# Side chains at the interface of a minibinder and an Imm21 family protein

The target was an Imm21 family immunity protein from Roseobacteraceae.

Target sequence: MTTSYDWIDTAGGPFLLIEEDLLPSWRGTEGWTFETHGDDDSDYSRACEVQDWVAPITCGTGLAYVLGGDVGALTWIETQGFDGGFLVQWLGIDDEAEILPALRSPQMTELLASDKAEKCTITVKEPGALRLLQAAEIGDNIVAPTLSLRLQAGTYRVSSACSETETLIIIVRRLMRQELSMHPDP

Starting minibinder sequence: GEEFIKQVLIRVILMLFDLGKNIVRVIRFAAHKIRVVLEKAIEEGATSEEGIEEVVEKIKEIIEKAKEEIKELIEEYKEKIKEYLKKQLKKAAQ

Predicted complex (target, then binder):
Amino acid sequence: MTTSYDWIDTAGGPFLLIEEDLLPSWRGTEGWTFETHGDDDSDYSRACEVQDWVAPITCGTGLAYVLGGDVGALTWIETQGFDGGFLVQWLGIDDEAEILPALRSPQMTELLASDKAEKCTITVKEPGALRLLQAAEIGDNIVAPTLSLRLQAGTYRVSSACSETETLIIIVRRLMRQELSMHPDP
Amino acid sequence: GEEFIKQVLIRVILMLFDLGKNIVRVIRFAAHKIRVVLEKAIEEGATSEEGIEEVVEKIKEIIEKAKEEIKELIEEYKEKIKEYLKKQLKKAAQ
């Protein structure tokens, strides 16, 4: 009846998707200089440069993923089977009950399939190891709320777009697991 | 020492920036809804005094709702900062 989402915020900067084993390598605001508007080499400043809704960023020996663009609280809405879901970012919502109908609508499906949607891929190496947090966090001293994405290992196609109706404006990033039996390399 | 105070200050400053960004987000959504009201009024030819007054009243309601949401955001962030500082000060007392 009433759906309750678990929203997390940022400090005005981007969110980060990162697997647990890379967290100690993410240094966030370590070395960040507020007085120079981020003219530094900090991980936070690198993340703030991302303009895409989803982009990879180096982290230690691997990749994390910055969720760039606009700001606003973000939640994770998983599908059954742990093979995908939606990252939903709040830009304006009159009623949270409108979120699921919007995600299920033909208009959303058409938008995310269209060439207006940003497309990328994300690799999940360990099931259930992907964490969502603000990029400002220092990975081995996290103080703000985080979310854990319960996802199978695999490669995920991500389609991202801004969806706008009279009563709801959200940024949607849809994750869909790709089949592993295909031949992605040549 | 001074590094602890610096890190606490950085986090409070970032929370204040987040509050500011969320206030801007509320204002942007209010502006979006006002644009929708105005587009509908032009489309319907709202030229009578009564039609214009109706549009003005809808816009006032949008603004009042945005004010309420901003007040709620400010209170929410006051609580977030308070709870964070309480945790950090207890940690420093150890």

Every structure described here, and every gain, loss or lack of change in binding, was a computational estimate rather than a measurement.

## Target D94 and the D9–G12 loop

The first mutant assessed was K33->Y/K80->H, and its predicted binding was weaker than that of the starting design. K33, on the binder's first helix, had formed a salt bridge with target D94, and K80, on the second helix, had done so with target D9. The mutant could not be placed reliably on the target, so its contacts were unknown. Tyrosine is neutral and histidine mostly so, which suggested that lost charge pairing was responsible.

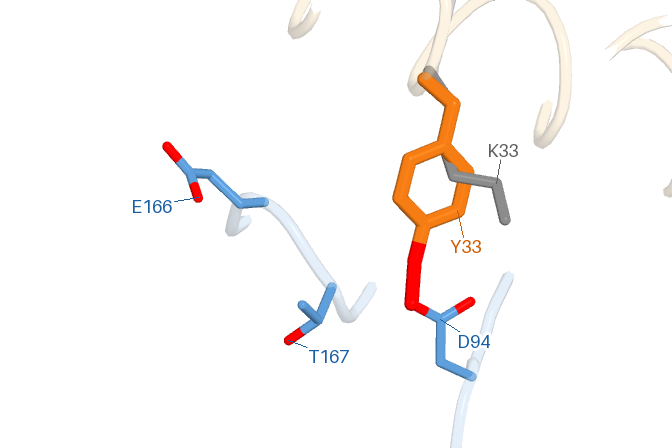
Binder replacement K33->Y, with the old side chain in gray, the new one in orange, and target D94, E166 and T167 in blue. These views use one predicted model apiece and draw its polar contacts as dashes; some don't hold up in repeat predictions, and the text doesn't count them.

Introduced into the starting design, L9->A/D18->N produced a predicted gain in binding. Binder position 9, in the first helix, made no lasting contact with the target as either residue. Further along that helix, D18 had rested against target T10 and A11 and hydrogen bonded to the backbone of G12, but its negative charge lay close to target D9. Asparagine kept those contacts, shed the charge and added a hydrogen bond to the backbone of target T10. That made it the likelier contributor, although neither replacement was tested alone. Both were carried forward.

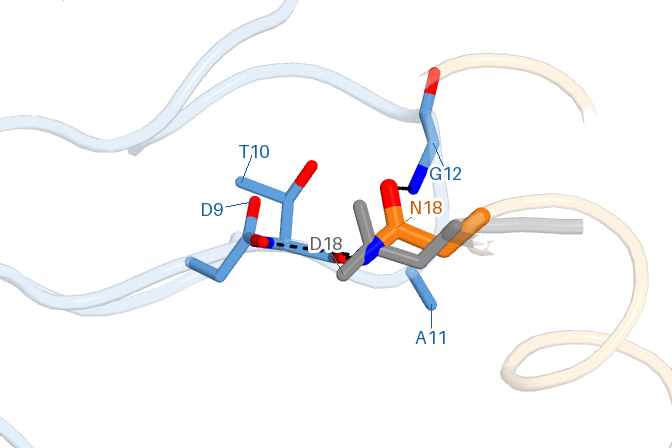
Binder replacement D18->N beside target D9, T10, A11 and G12.

Taken as a pair, N18->Y/R25->K appeared to disfavor modelled binding relative to the best design so far. Binder N18 had bonded to the backbone of target T10 and G12, while R25, midway along the first helix, had lain against target W90 and L91. No dependable arrangement of the mutant complex emerged. A tyrosine ring may have been too bulky so near the target's backbone, and lysine may have been a poor substitute for arginine's broad, flat tip.

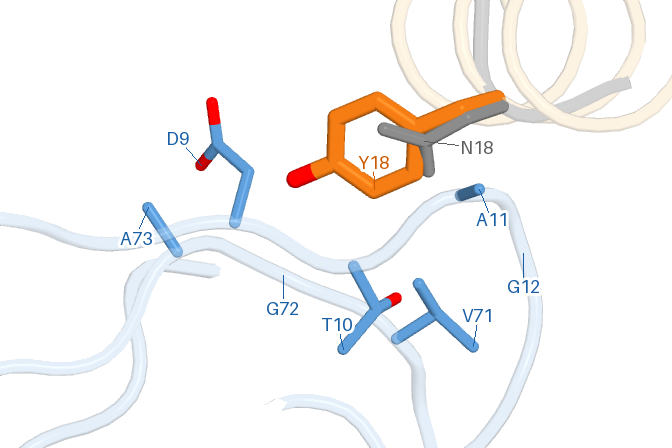
Binder replacement N18->Y with target residues D9 to G12 and V71 to A73.

For the N18->S/F29->Y mutant, computed binding was stronger than that of the best design so far. Binder S18 gave up the bond to target G12 but still bonded to the backbone of T10 and touched A11. In the first helix, F29 had sat against target G92, I93, D94, T167 and I169. Tyrosine kept much of that packing and added hydrogen bonds to target D94 and the backbone of T167 and L168. Its hydroxyl plausibly suited a site with polar groups around a nonpolar floor, though serine's share could not be separated. Both replacements were kept.

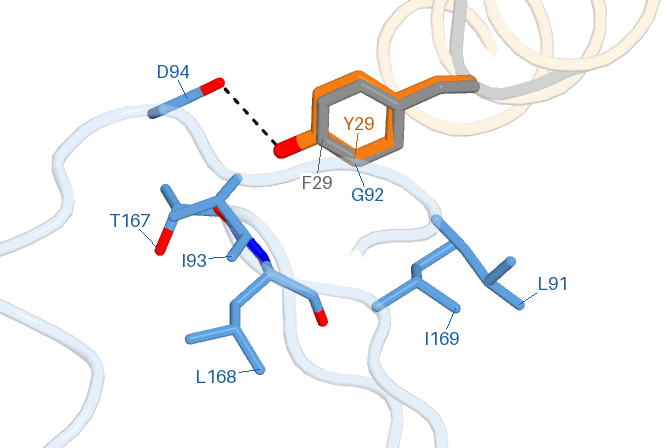
Binder replacement F29->Y among target residues L91 to D94 and T167 to I169.

Placed in the best design so far, R11->H/Y29->F produced a loss in predicted binding. R11, early in the binder's first helix, had formed a salt bridge with target E137, whereas histidine only leaned on target V143. Phenylalanine at binder position 29 regained its earlier packing but lost the tyrosine's hydrogen bonds. The result agreed with a useful role for that hydroxyl, although the missing salt bridge could also have explained it.

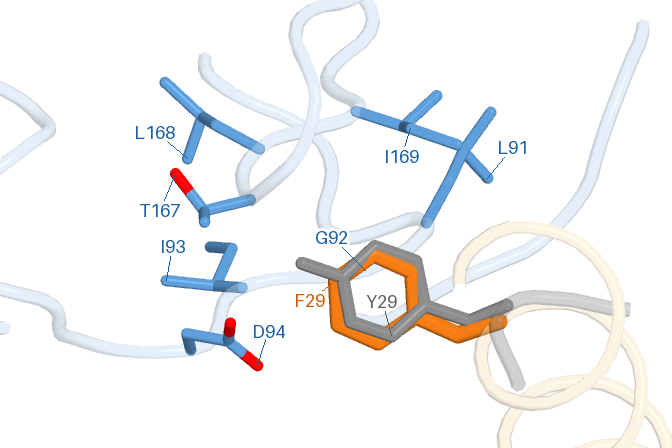
Binder replacement Y29->F with target G92, D94, T167, L168 and I169.

## Target F34, H37 and the D70–G72 loop

Together, L14->I/F17->E appeared to favor predicted binding by a large margin over the best design so far. Both positions lay in the binder's first helix. L14 had touched target A11, W32 and Y44, and isoleucine retained only Y44. Binder F17 had rested on target F34, whereas glutamate hydrogen bonded to target H37.

Nearby contacts shifted as well. Binder I10 met target F34, binder N22 met target V71, and binder K21 settled against target D70 while releasing the backbone of target G12. The gain may therefore have come from a better seating of the helix as well as from the new polar contact. Both replacements were carried forward.

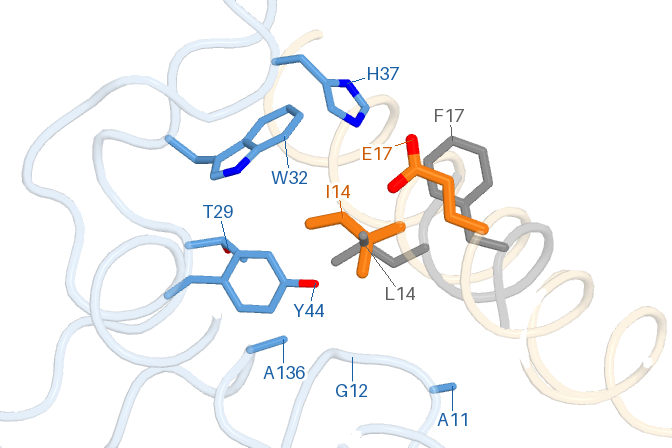
Binder replacements L14->I/F17->E with target A11, W32, H37 and Y44.

The R25->L/V36->K mutant was assessed next, and its predicted binding was far weaker than that of the best design so far. Binder R25 had stretched across target V71, G72 and L91 and hydrogen bonded to the L91 backbone. Leucine still touched V71 and L91, but its side chain could offer no such bond. Late in the first helix, K36 lay against target E166 as valine had, without forming a salt bridge. Binder K21 also lost its salt bridge to target D70, and binder I14 moved from target Y44 to A11 and W32, suggesting that the helix had slipped toward its earlier seating.

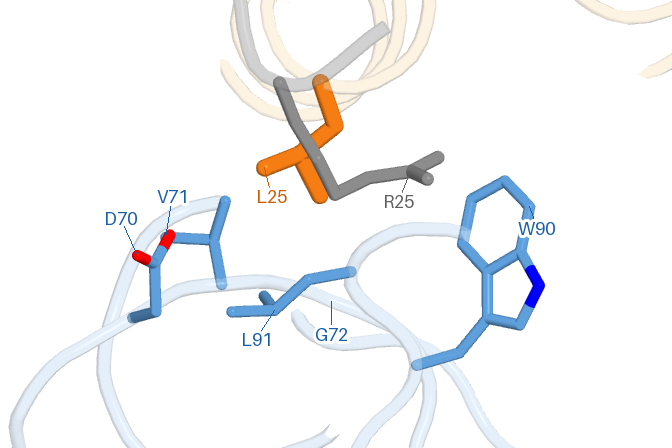
Binder replacement R25->L near target D70, V71, G72, W90 and L91.

Introduced into the best design so far, R25->F/R35->N produced a large loss in computed binding. Phenylalanine covered target D70, V71, G72 and L91 but lacked arginine's bond to the L91 backbone. R35, late in the binder's first helix, had paired with target E164, and the shorter, neutral asparagine found no stable partner. Target D70 formed a salt bridge with binder R28 in place of K21, and binder I10 left target F34. The ring's packing seemed unable to make up for these losses.

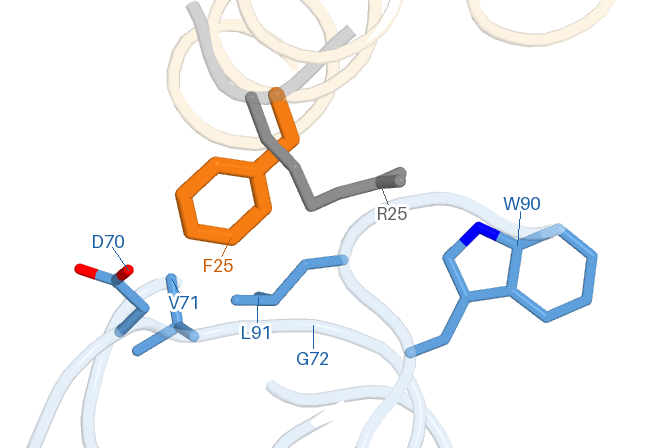
Binder replacement R25->F with target D70 to G72, W90 and L91.

## The second helix and the flanks of the first

Taken as a pair, I13->T/E76->K appeared neutral for predicted binding, and the best design so far stayed unchanged. In the binder's first helix, threonine touched target F34 just as the similarly branched I13 had. In the second helix, E76 had sat near the like-charged target D9, and lysine turned that encounter into a salt bridge. The contacts did not explain why this brought no benefit, though the smaller, more polar threonine might have offset a gain.

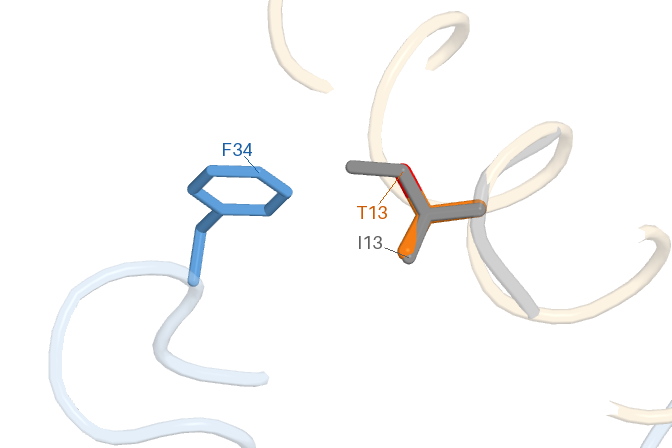
Binder replacement I13->T next to target F34.

For V36->M/Y77->Q, modelled binding was weaker than that of the best design so far. Methionine preserved valine's contact with target E166. Y77, on the binder's second helix, had bonded to the backbone of target T10 and rested on A11, while glutamine held on to neither. Binder M15 picked up contacts with target A11, but binder K40 lost its salt bridge to target E166 and binder Y29 its packing against target T167. Either the missing tyrosine or a disturbance around the longer methionine could have been responsible.

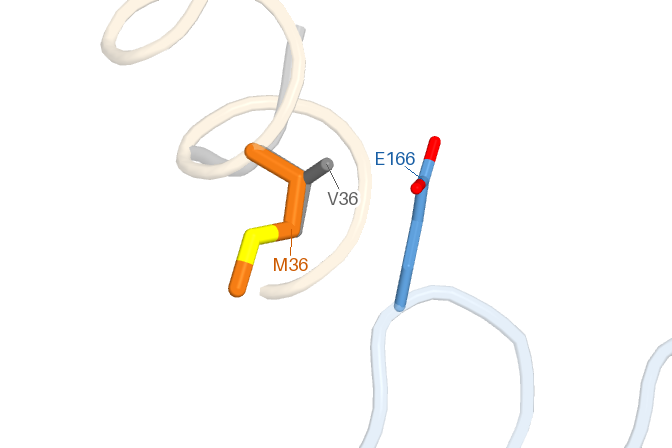
Binder replacement V36->M next to target E166.

Added to the best design so far, R11->K/E17->Y produced a steep drop in predicted binding. Binder R11 had touched target A136 and paired with E137. Lysine lay against target T29 and A136 but made no salt bridge, so keeping the charge did not keep the interaction. Tyrosine at binder position 17 gave up the hydrogen bond to target H37 and rested on F34, as the original phenylalanine had. Both aromatic residues thus belonged to poorer designs than glutamate did, hinting that H37 was the more valuable partner.

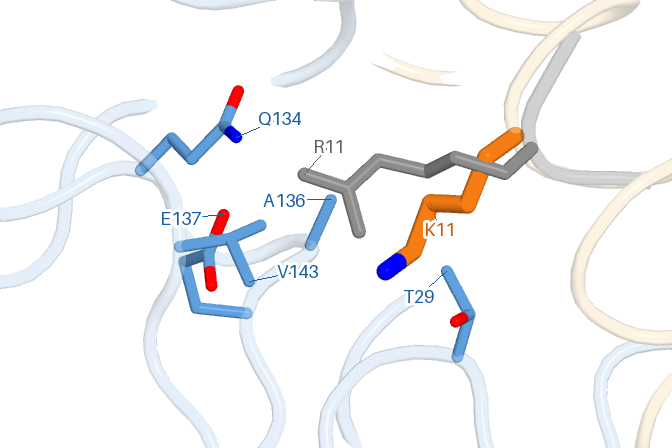
Binder replacement R11->K with target T29, Q134, A136, E137 and V143.

In combination, I14->Q/K40->I appeared to disfavor computed binding strongly against the best design so far. Binder I14 had nestled against target Y44, whereas glutamine merely grazed target A11, T29, W32, Y44 and A136. A polar amide was probably a poor match for this largely nonpolar patch. Near the end of the first helix, isoleucine removed the salt bridge between binder K40 and target E166 and scarcely reached that residue. Binder Y77 also lost its hold on target T10 and A11.

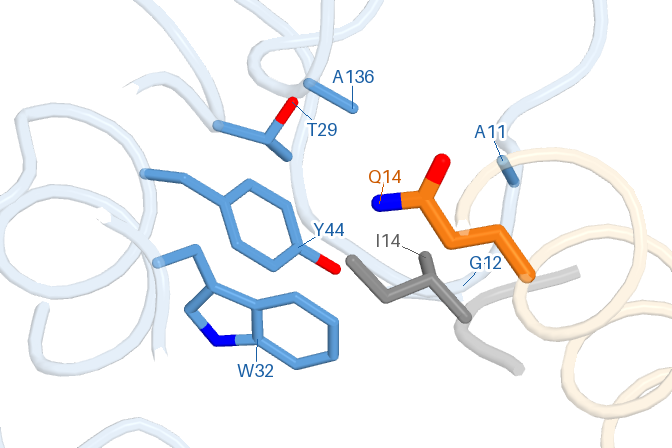
Binder replacement I14->Q among target A11, T29, W32, Y44 and A136.

## The central stretch of the first helix and the binder's ends

The S18->V/R35->K mutant had far weaker predicted binding than the best design so far. Valine touched target T10, A11 and G12, but had no hydroxyl to maintain serine's bond to the T10 backbone. Lysine at binder position 35 lost the salt bridge to target E164 despite its positive charge, perhaps because it lacked arginine's reach. Binder K21 also shifted from target D70 to V71, and binder N22 stopped packing against that valine.

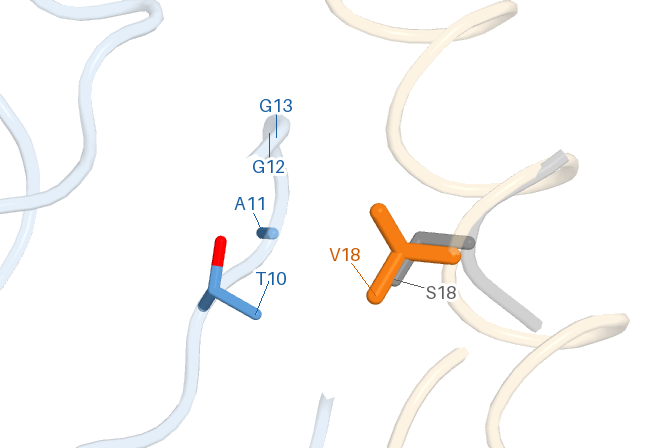
Binder replacement S18->V beside target T10, A11, G12 and G13.

Introduced into the best design so far, R25->K/R35->E produced a large predicted loss in binding. Binder K25 lay against target D70, V71 and L91 without bonding to the L91 backbone. Binder E35 made no lasting contact, as might be expected of an acid substituted opposite target E164. Once more, binder K21 lost its salt bridge to target D70, and binder I10 left target F34. Both arginines may have helped hold the helix in place, though their separate contributions remained unknown.

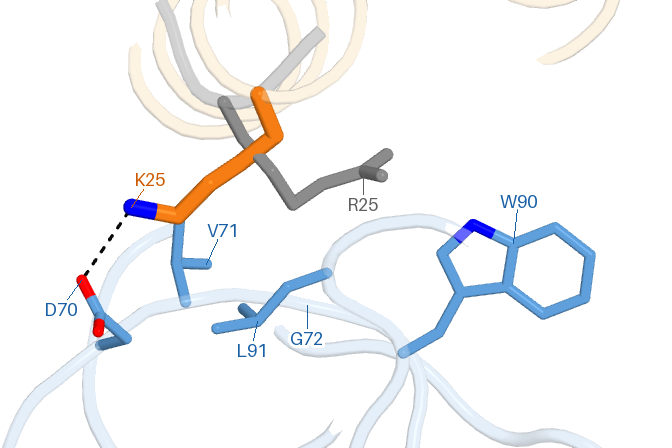
Binder replacement R25->K near target D70, V71, G72, W90 and L91.

Taken together, K6->F/K91->E appeared to weaken modelled binding greatly relative to the best design so far. K6, near the start of the binder's first helix, had only brushed target F34 and E35, and K91, near the end of the second, had only brushed target N141. Neither new residue made a stable contact, so the contacts did not account for so large a loss. One possibility was that removing positive charge and adding negative charge weakened long-range attraction to this acidic target.

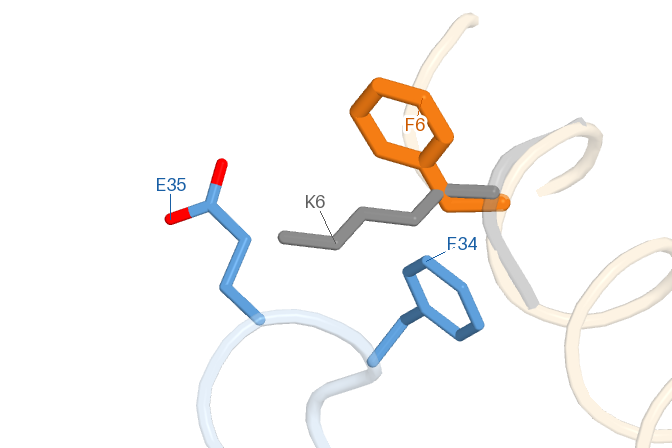
Binder replacement K6->F with target F34 and E35.

## The interface as a whole

The best design overall carried L9->A/L14->I/F17->E/D18->S/F29->Y. Its predicted binding was far stronger than that of the starting design, and its interface was modelled with confidence.

Final minibinder sequence: GEEFIKQVAIRVIIMLESLGKNIVRVIRYAAHKIRVVLEKAIEEGATSEEGIEEVVEKIKEIIEKAKEEIKELIEEYKEKIKEYLKKQLKKAAQ

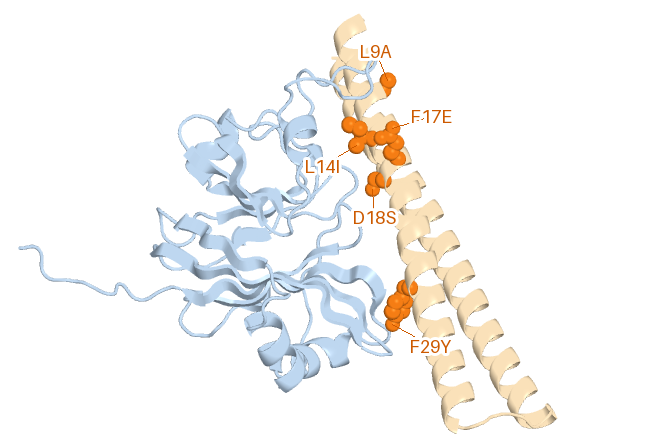
The whole final complex, with the target in pale blue, the binder in pale orange and the side chains that differ from the start as orange spheres.

Because replacements always came in pairs, the preferences at single positions were inferences. Along the binder's first helix, the predictions favored a nonpolar isoleucine at 14 against target Y44, and glutamate at 17 bonded to target H37. At binder position 18 they favored a small, neutral, polar side chain able to bond to the backbone of target T10. At position 29 they favored tyrosine, with its ring against target G92 and I169 and its hydroxyl available to target D94 and the T167 backbone.

The predictions also favored keeping basic binder residues opposite the target's acids: R11 with target E137, K21 with target D70, K33 with target D94, R35 with target E164, K40 with target E166 and K80 with target D9. Binder R25 and Y77 added hydrogen bonds to the target's backbone, as did H32, which was never varied.

The changes to avoid, according to the predictions, were aromatic residues at binder position 17, bulky or nonpolar ones at 18, glutamine at 14 or 77, and the removal of positive charge. At binder positions 11, 25 and 35, they favored designs that kept arginine over every alternative tried, including lysine.